Student: The binder is a nanobody, and the target is the DNA mismatch repair protein MutT from Bacillales.

Target sequence: MYDWKGASALCMNEGRLLMVLQGKEEEEKRWSVPSGGLEIGETLSECCEREVWEETGYRVNAGKHLYTKWGCEGDISTTIQYYEVQLLGGKATLQDPDGLIHKIEWISFGELNDLPLCFPEDQSILEAYMSKKHNIL

Starting design: EVQLVESGGGVVQPGGSLRLSCAASGFTFDDYPMSWVRQAPGKGPEWVSSIGVISDMILYADSVKGRFTISRDNSKNTLYLQMNSLRPEDTALYYCAKEITGTGELEYSSQGTLVTVSS

This is the structural model for those sequences.
């Protein structure tokens, strides 16, 4: 059994969710929240902050761990922790080291339904987060 | 410190139903995502379902989608799994799990609750 671990950022600003359009030049591009794999020597919350910086140029502070997505690809077990993050500063900058990020946008709830997602199962998770019910408790 | 105590397992016939409960203590239950994981004899752990801090954040493994329902009652510090239309392949030891934030490792009870589906 092989483990892969990563983090995804749920960053809201003025009612909009931070998302990136990604893919190789020859591929159909799809949207996701900023995300990536855990590196040696960091926690998943640090991974989350690093990936937002690398993929978007925004600086954030990782807050509450809201959700974990589990998966299995062949013999590889995958675990992705979703963090609510708070925007500290920066500006949208295409600086991704792998050259896979093509757009950085703040996406409204209504716009989310029209986006082709890298991870279609995230649709319900992102809608739950963006709805006004996530702050009732 | 952290305690997770599962109950509600048993022997049922195919097509039957069971409701599993997981009583949690030793941590602020409301602040953590929770999961059900199962382990069939001779197999590795298999994720079944997860529920987020926001209770609408729910996902199921394809093998149980439409038959199982995860829920939580934060006032009782309890996680539930309603299992309907049970099949022999659902036979397993079922664990509830809390994640260790920041590492992605899971905390399980050592016991679990056994579900056996057999004719």
């Amino acid at each position: 059994m092989y483990d892969w671990k990563g983090a995804s950022a749920l960053c809201m600003n003025e009612g909009r969710l931070l998302m990136v359009l990604q893919g190789k030049e020859e591929e159909e591009k799809r949207w996701s929240v900023p995300s990536g794999g855990l590196e040696i020597g960091e926690t998943l919350s640090e991974c989350c902050e690093r990936e937002v910086w690398e993929e978007t140029g925004y600086r954030v502070n990782a807050g509450k761990h809201l959700y974990t997505k589990w998966g299995c690809e062949g013999d590889i077990s995958t675990t992705i922790q979703y963090y609510e993050v708070q925007l500290l500063g920066g500006k949208a900058t295409l600086q991704d080291p792998d050259g896979l990020i093509h757009k950085i946008e703040w996406i409204s709830f209504g716009e989310l339904n029209d986006l082709p997602l890298c991870f279609p199962e995230d649709q319900s998770i992102l809608e739950a987060y963006m709805s006004k019910k996530h702050n009732i408790l | 410190e952290v305690q997770l105590v599962e109950s509600g397992g048993g022997v049922v016939q195919p097509g039957g139903s069971l409701r599993l409960s997981c009583a949690a203590s030793g941590f602020t239950f409301d602040d953590y995502p929770m999961s059900w994981v199962r382990q069939a004899p001779g197999k590795g752990p298999e994720w079944v379902s997860s529920i987020g801090v926001i209770s609408d954040m729910i996902l199921y493994a394809d093998s149980v989608k439409g038959r199982f329902t995860i829920s939580r009652d934060n006032s009782k510090n309890t996680l539930y799994l309603q299992m309907n239309s049970l099949r022999p392949e659902d036979t397993a030891l079922y664990y509830c799990a809390k994640e260790i934030t920041g590492t992605g490792e899971l905390e399980y009870s050592s016991q679990g609750t056994l579900v056996t589906v057999s004719s």

How do they sit together?

Tutor: These structures and binding effects are model predictions, so experiments might show otherwise. Numbering is sequential along each chain, with no antibody scheme.

In the binder's CDR1, D31 forms a salt bridge with target K64. In CDR2, V53 pairs backbones with target L66, while M57 rests against target L66, Y67, I125 and Y129. In CDR3, E99 hydrogen-bonds to target H65 and T68, and the G102 backbone to target L44, Q81 and Y83. Binder W47 and L106 meet target W70. Each step modifies the template, meaning the best design so far.

Student: For binder replacement D56E, which way does binding move, if at all?

Tutor: Upward: predicted binding improves, and this becomes the template. Either CDR2 residue only grazes A128 on a target helix. Glutamate carries the same charge farther out, but the contacts don't explain the gain.

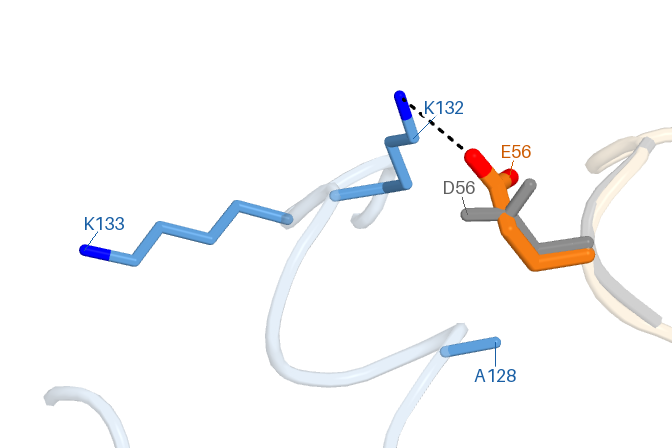
D56E near target A128, K132 and K133, with the old side chain gray, the new one orange and target residues blue. Dashes in these pictures mark polar contacts in a single prediction; the discussion ignores those that don't recur across predictions.

Student: Would ordering G52A/G102E give me a better binder?

Tutor: No, a far worse one is predicted, so the template stays. Binder G52 lightly touches target L66 and Y67, and the G102 backbone bonds to target Q81. The variant cannot be placed reliably. Glycine fits tight spaces and unusual turns, so either new side chain might disturb its loop.

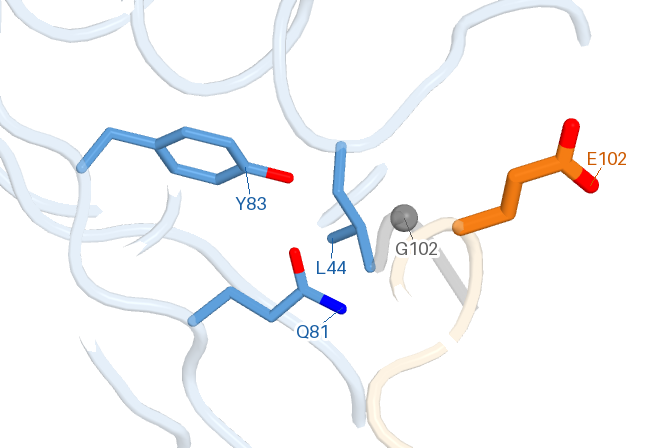
G102E with target L44, Q81 and Y83.

Student: Would the nanobody bind better or worse after V53T?

Tutor: Worse, according to the prediction, so valine stays. It lies against target K64 and L66. Threonine keeps the backbone bond and packing with L66 but loses the K64 contact. Trading a methyl for a hydroxyl probably suits this nonpolar contact less well.

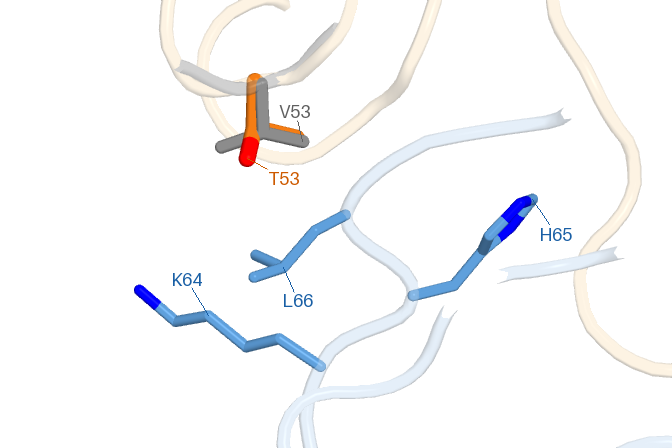
V53T beside target K64, H65 and L66.

Student: Summarise the binding consequence of G104Q.

Tutor: Reduced binding is predicted, and the template stands. This CDR3 glycine skims target L44, W70, T79 and Q81. Glutamine leans on target K5, which loses its hydrogen bond to the binder's T103 backbone and its salt bridge with binder E105. The added side chain seems to displace more useful interactions.

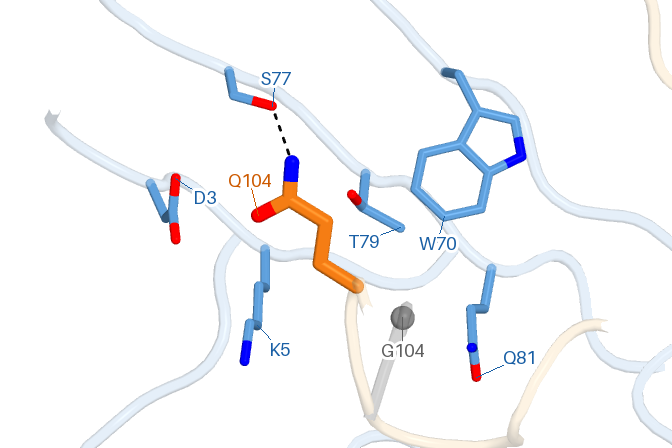
G104Q among target K5, W70, T79 and Q81.

Student: Does E99R/L106A weaken the interaction?

Tutor: Yes, it greatly weakens the modelled interaction and is dropped. In the template, E99 contacts target H65 and hydrogen-bonds to T68 and W70, while binder L106 lies against that tryptophan. No dependable arrangement emerges for the variant. Reversing the charge, shrinking the leucine or both could be responsible.

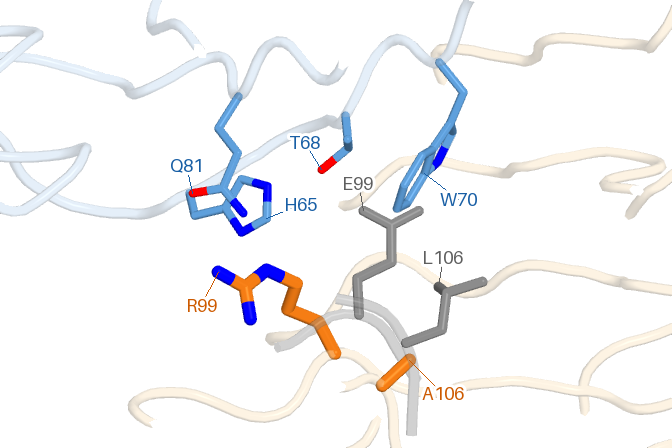
E99R/L106A laid onto the template's pose, with target H65, T68, W70 and Q81.

Student: In which direction does I54Q/T101Q take binding?

Tutor: Sharply downward in the prediction, so neither is kept. Binder I54 meets Y129 and K132 on a target helix, and binder T101 hydrogen-bonds to target H65. The variant's placement is uncertain. Glutamine may be too polar for the first site or too long for the second.

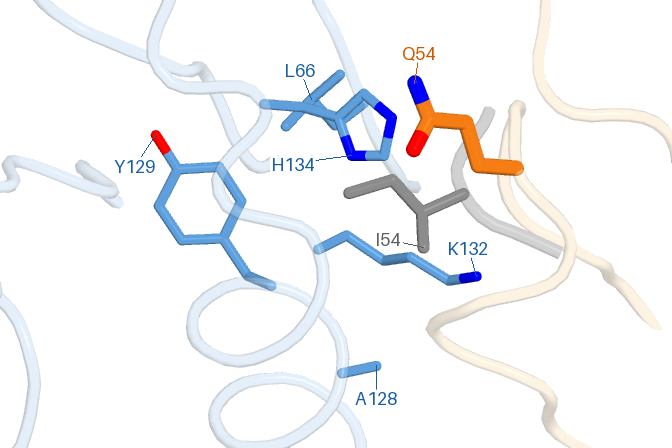
I54Q overlaid on the template's pose, near target L66, Y129 and K132.

Student: Would I54Y/E99L be a better binder to order?

Tutor: No, it is expected to bind far worse, and the template is unchanged. Again there is no trustworthy pose. Tyrosine may crowd the place where I54 meets target Y129 and K132, and leucine cannot make E99's side-chain hydrogen bonds to target T68 and W70.

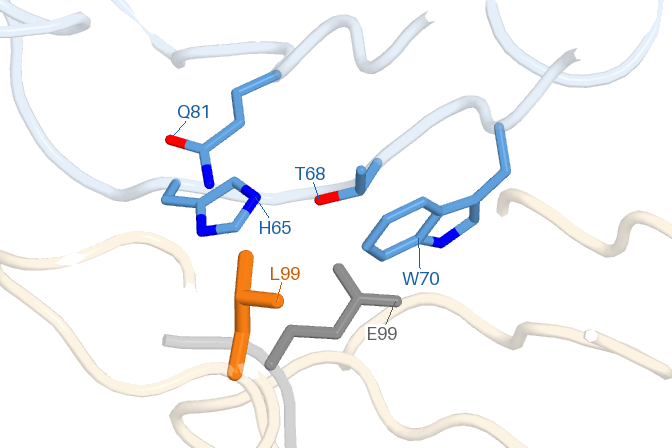
E99L superimposed on the template's pose, with target H65, T68, W70 and Q81.

Student: Is binding better or worse after S35T/E56D?

Tutor: Better, as modelled, and both enter the template. Position 35, at the end of CDR1, still only brushes target W70, as 56 does target A128. Elsewhere, binder S50 gains a backbone hydrogen bond with target Y67, and binder E99 loses its bond to W70. With D56 restored, only S35T differs from the start, which suggests that threonine helps, perhaps indirectly.

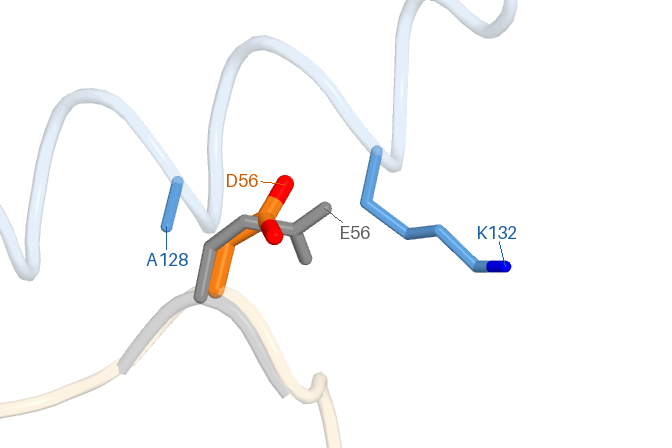
E56D near target A128 and K132.

Student: What is the binding consequence of P33Y/G102L?

Tutor: Greatly reduced predicted binding, so both are discarded. P33 in CDR1 nestles against target H65 and Y67, while G102 in this template just reaches target L44. The variant has no reliable placement. Either bulky replacement could prevent a close approach.

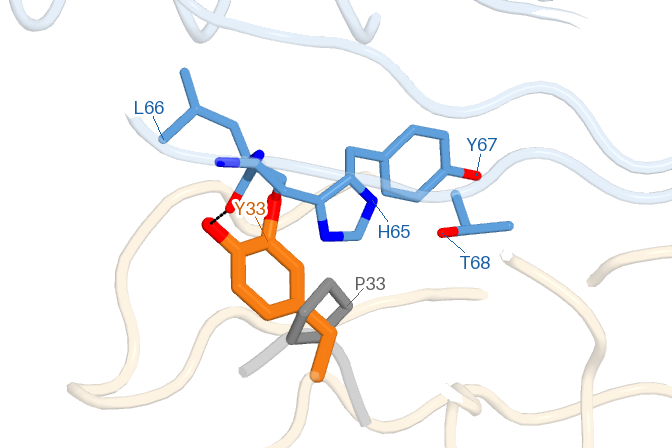
P33Y beside target H65, L66, Y67 and T68.

Student: Does V53T/G104A loosen the interaction?

Tutor: Yes, the computed interaction is much weaker, and the template holds. T53 keeps the backbone bond to target L66 but loses valine's packing against K64 and L66. A104 presses on target T79 and Q81, which glycine hardly reaches. V53T is unfavorable alone on an earlier template, so it probably contributes; alanine's share is unclear.

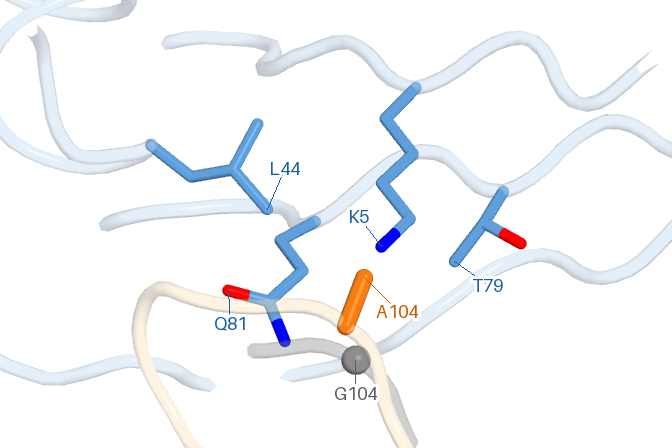
G104A with target K5, L44, T79 and Q81.

Student: Does E99S/E105N shift binding in either direction?

Tutor: No real change is predicted, so the template is retained. Serine keeps E99's hydrogen bond to target T68 but loses those to H65 and Q81. In the same loop, N105 trades a salt bridge with target K5 for a hydrogen bond and removes a negative charge near target D3. Binder I100 gains a backbone bond with target Q81, and binder T101 gains contact with target Y83. The gains and losses plausibly cancel.

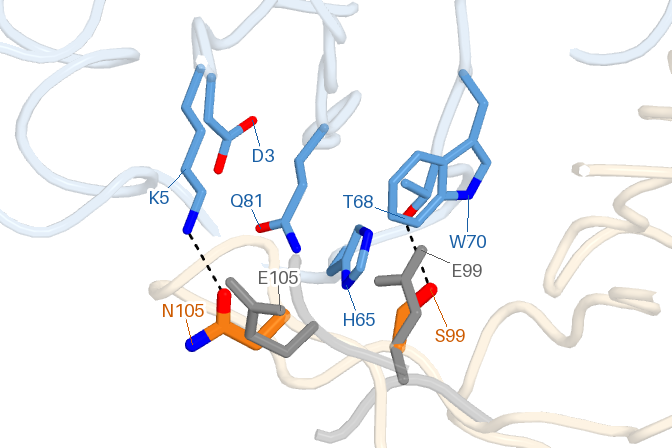
E99S/E105N with target D3, K5, H65, T68 and Q81.

Student: Would ordering S50T/E99M improve on what I have?

Tutor: No, its predicted binding is far worse, so it is set aside. S50, at the start of CDR2, bonds with target Y67 and W70, and E99 with target H65, T68 and Q81. The variant's pose is unresolved. Threonine's extra methyl may crowd the aromatic rings, or methionine may leave polar partners unsatisfied.

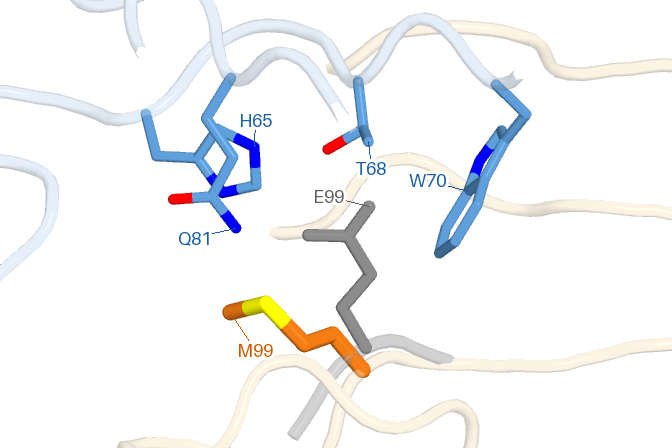
E99M laid onto the template's pose, beside target H65, T68, W70 and Q81.

Student: Would it bind better or worse with I58T/L59G?

Tutor: Better, by prediction, and this CDR2 pair joins the template. Position 58 stays in faint contact with target Y67 and I125. G59 keeps the backbone bond to target Y67 but gives up leucine's packing against Y67, K69, E121 and I125. Binder S50 also loses its Y67 contacts. These losses don't explain the improvement, and neither replacement can be credited alone.

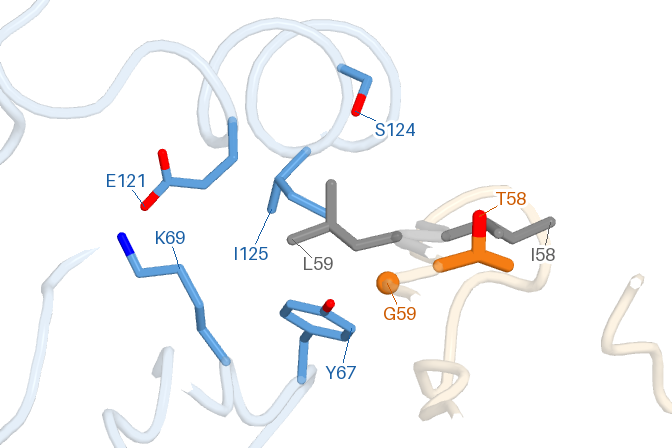
I58T/L59G near target Y67, K69, E121 and I125.

Student: Sum up what T58R/G59E does to binding.

Tutor: Binding is predicted to fall steeply, so T58 and G59 remain. Arginine, like threonine, only skirts target Y67 and I125. Glutamate still hydrogen-bonds to Y67, but the backbone bond made by glycine is gone. That loss may matter, as may placing an acid near target E121.

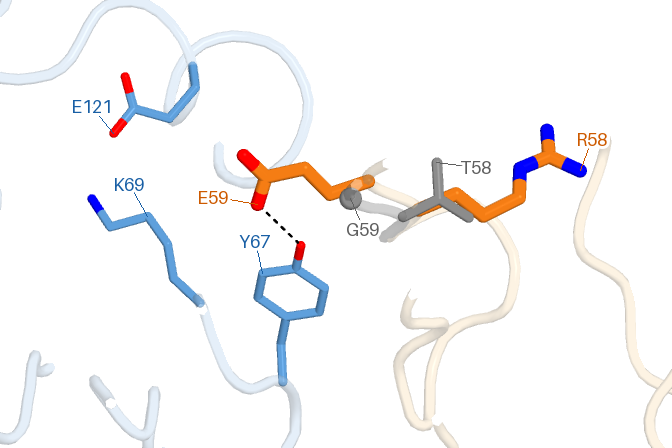
T58R/G59E with target Y67, K69 and E121.

Student: Does L106F weaken the interaction?

Tutor: No, the modelled interaction is essentially unaffected, and leucine stays. Both side chains rest on target W70, although binder S50 loses its hydrogen bond to that residue. Either hydrophobic group apparently covers the ring adequately.

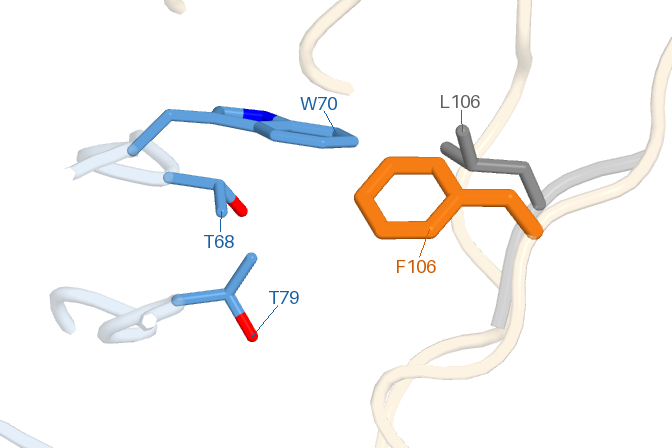
L106F beside target T68, W70 and T79.

Student: Which way does binding go with G102L/G104L?

Tutor: Downward: predicted binding deteriorates, and the glycines stay. G102's backbone bonds to target L44, Q81 and Y83 give way to a glancing contact with D3. L104 merely brushes target W70, whereas glycine skims K5, L44 and Q81. Binder T103 loses its bond to target K5, and binder M57 its contact with target Y129, though binder S50 regains packing with target Y67. The added bulk probably shifts CDR3 out of place.

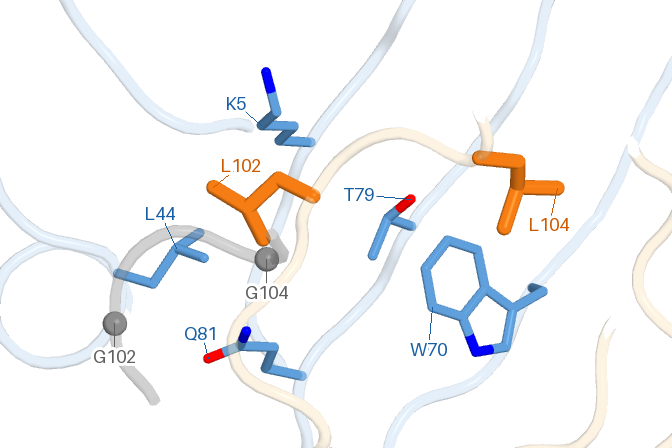
G102L/G104L with the old binder laid onto the new pose, near target K5, L44, W70 and Q81.

Student: Which design is best overall?

Tutor: The one carrying S35T/I58T/L59G. It is predicted to bind far better than the start, with a confidently modelled interface.

Final design: EVQLVESGGGVVQPGGSLRLSCAASGFTFDDYPMTWVRQAPGKGPEWVSSIGVISDMTGYADSVKGRFTISRDNSKNTLYLQMNSLRPEDTALYYCAKEITGTGELEYSSQGTLVTVSS

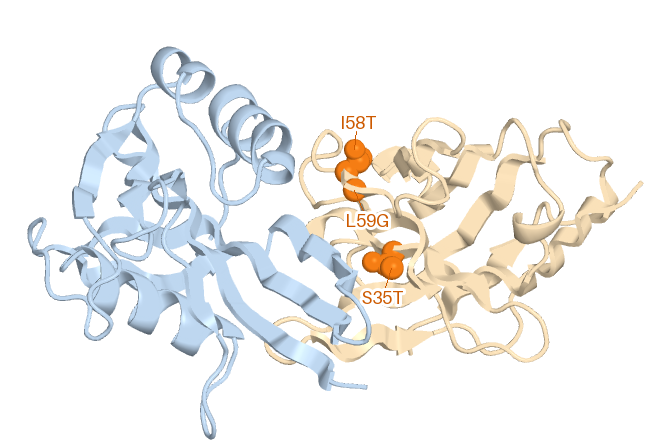
The final complex, with the target pale blue, the binder pale orange and the side chains changed by S35T/I58T/L59G as orange spheres.

Student: What does this target want from a binder?

Tutor: The predictions favor backbone hydrogen bonds surrounded by nonpolar packing. Binder V53 and G59 bond to the target strand at L66 and Y67, while binder G102 and T103 hold target L44, Q81, Y83 and K5. Binder P33, V53, I54 and M57 supply hydrophobic surface against that strand and the helix bearing Y129. Target W70 takes binder W47 plus leucine or phenylalanine at 106.

Among polar contacts, binder D31 and E105 pair with target K64 and K5, and binder S50 and T101 bond to target W70 and H65, respectively. Position 99 seems to need a hydrogen bond to target T68, from glutamate or, alongside E105N, serine.

The predictions also favor T35 and the T58/G59 pair, for reasons the contacts leave open. They disfavor threonine at 53, glutamine at 104 and the charged R58/E59 pair. Bulk at 102 and arginine, leucine or methionine at 99 also look worth avoiding, though that evidence comes only from paired replacements. Glycine remains the favored choice at both 102 and 104.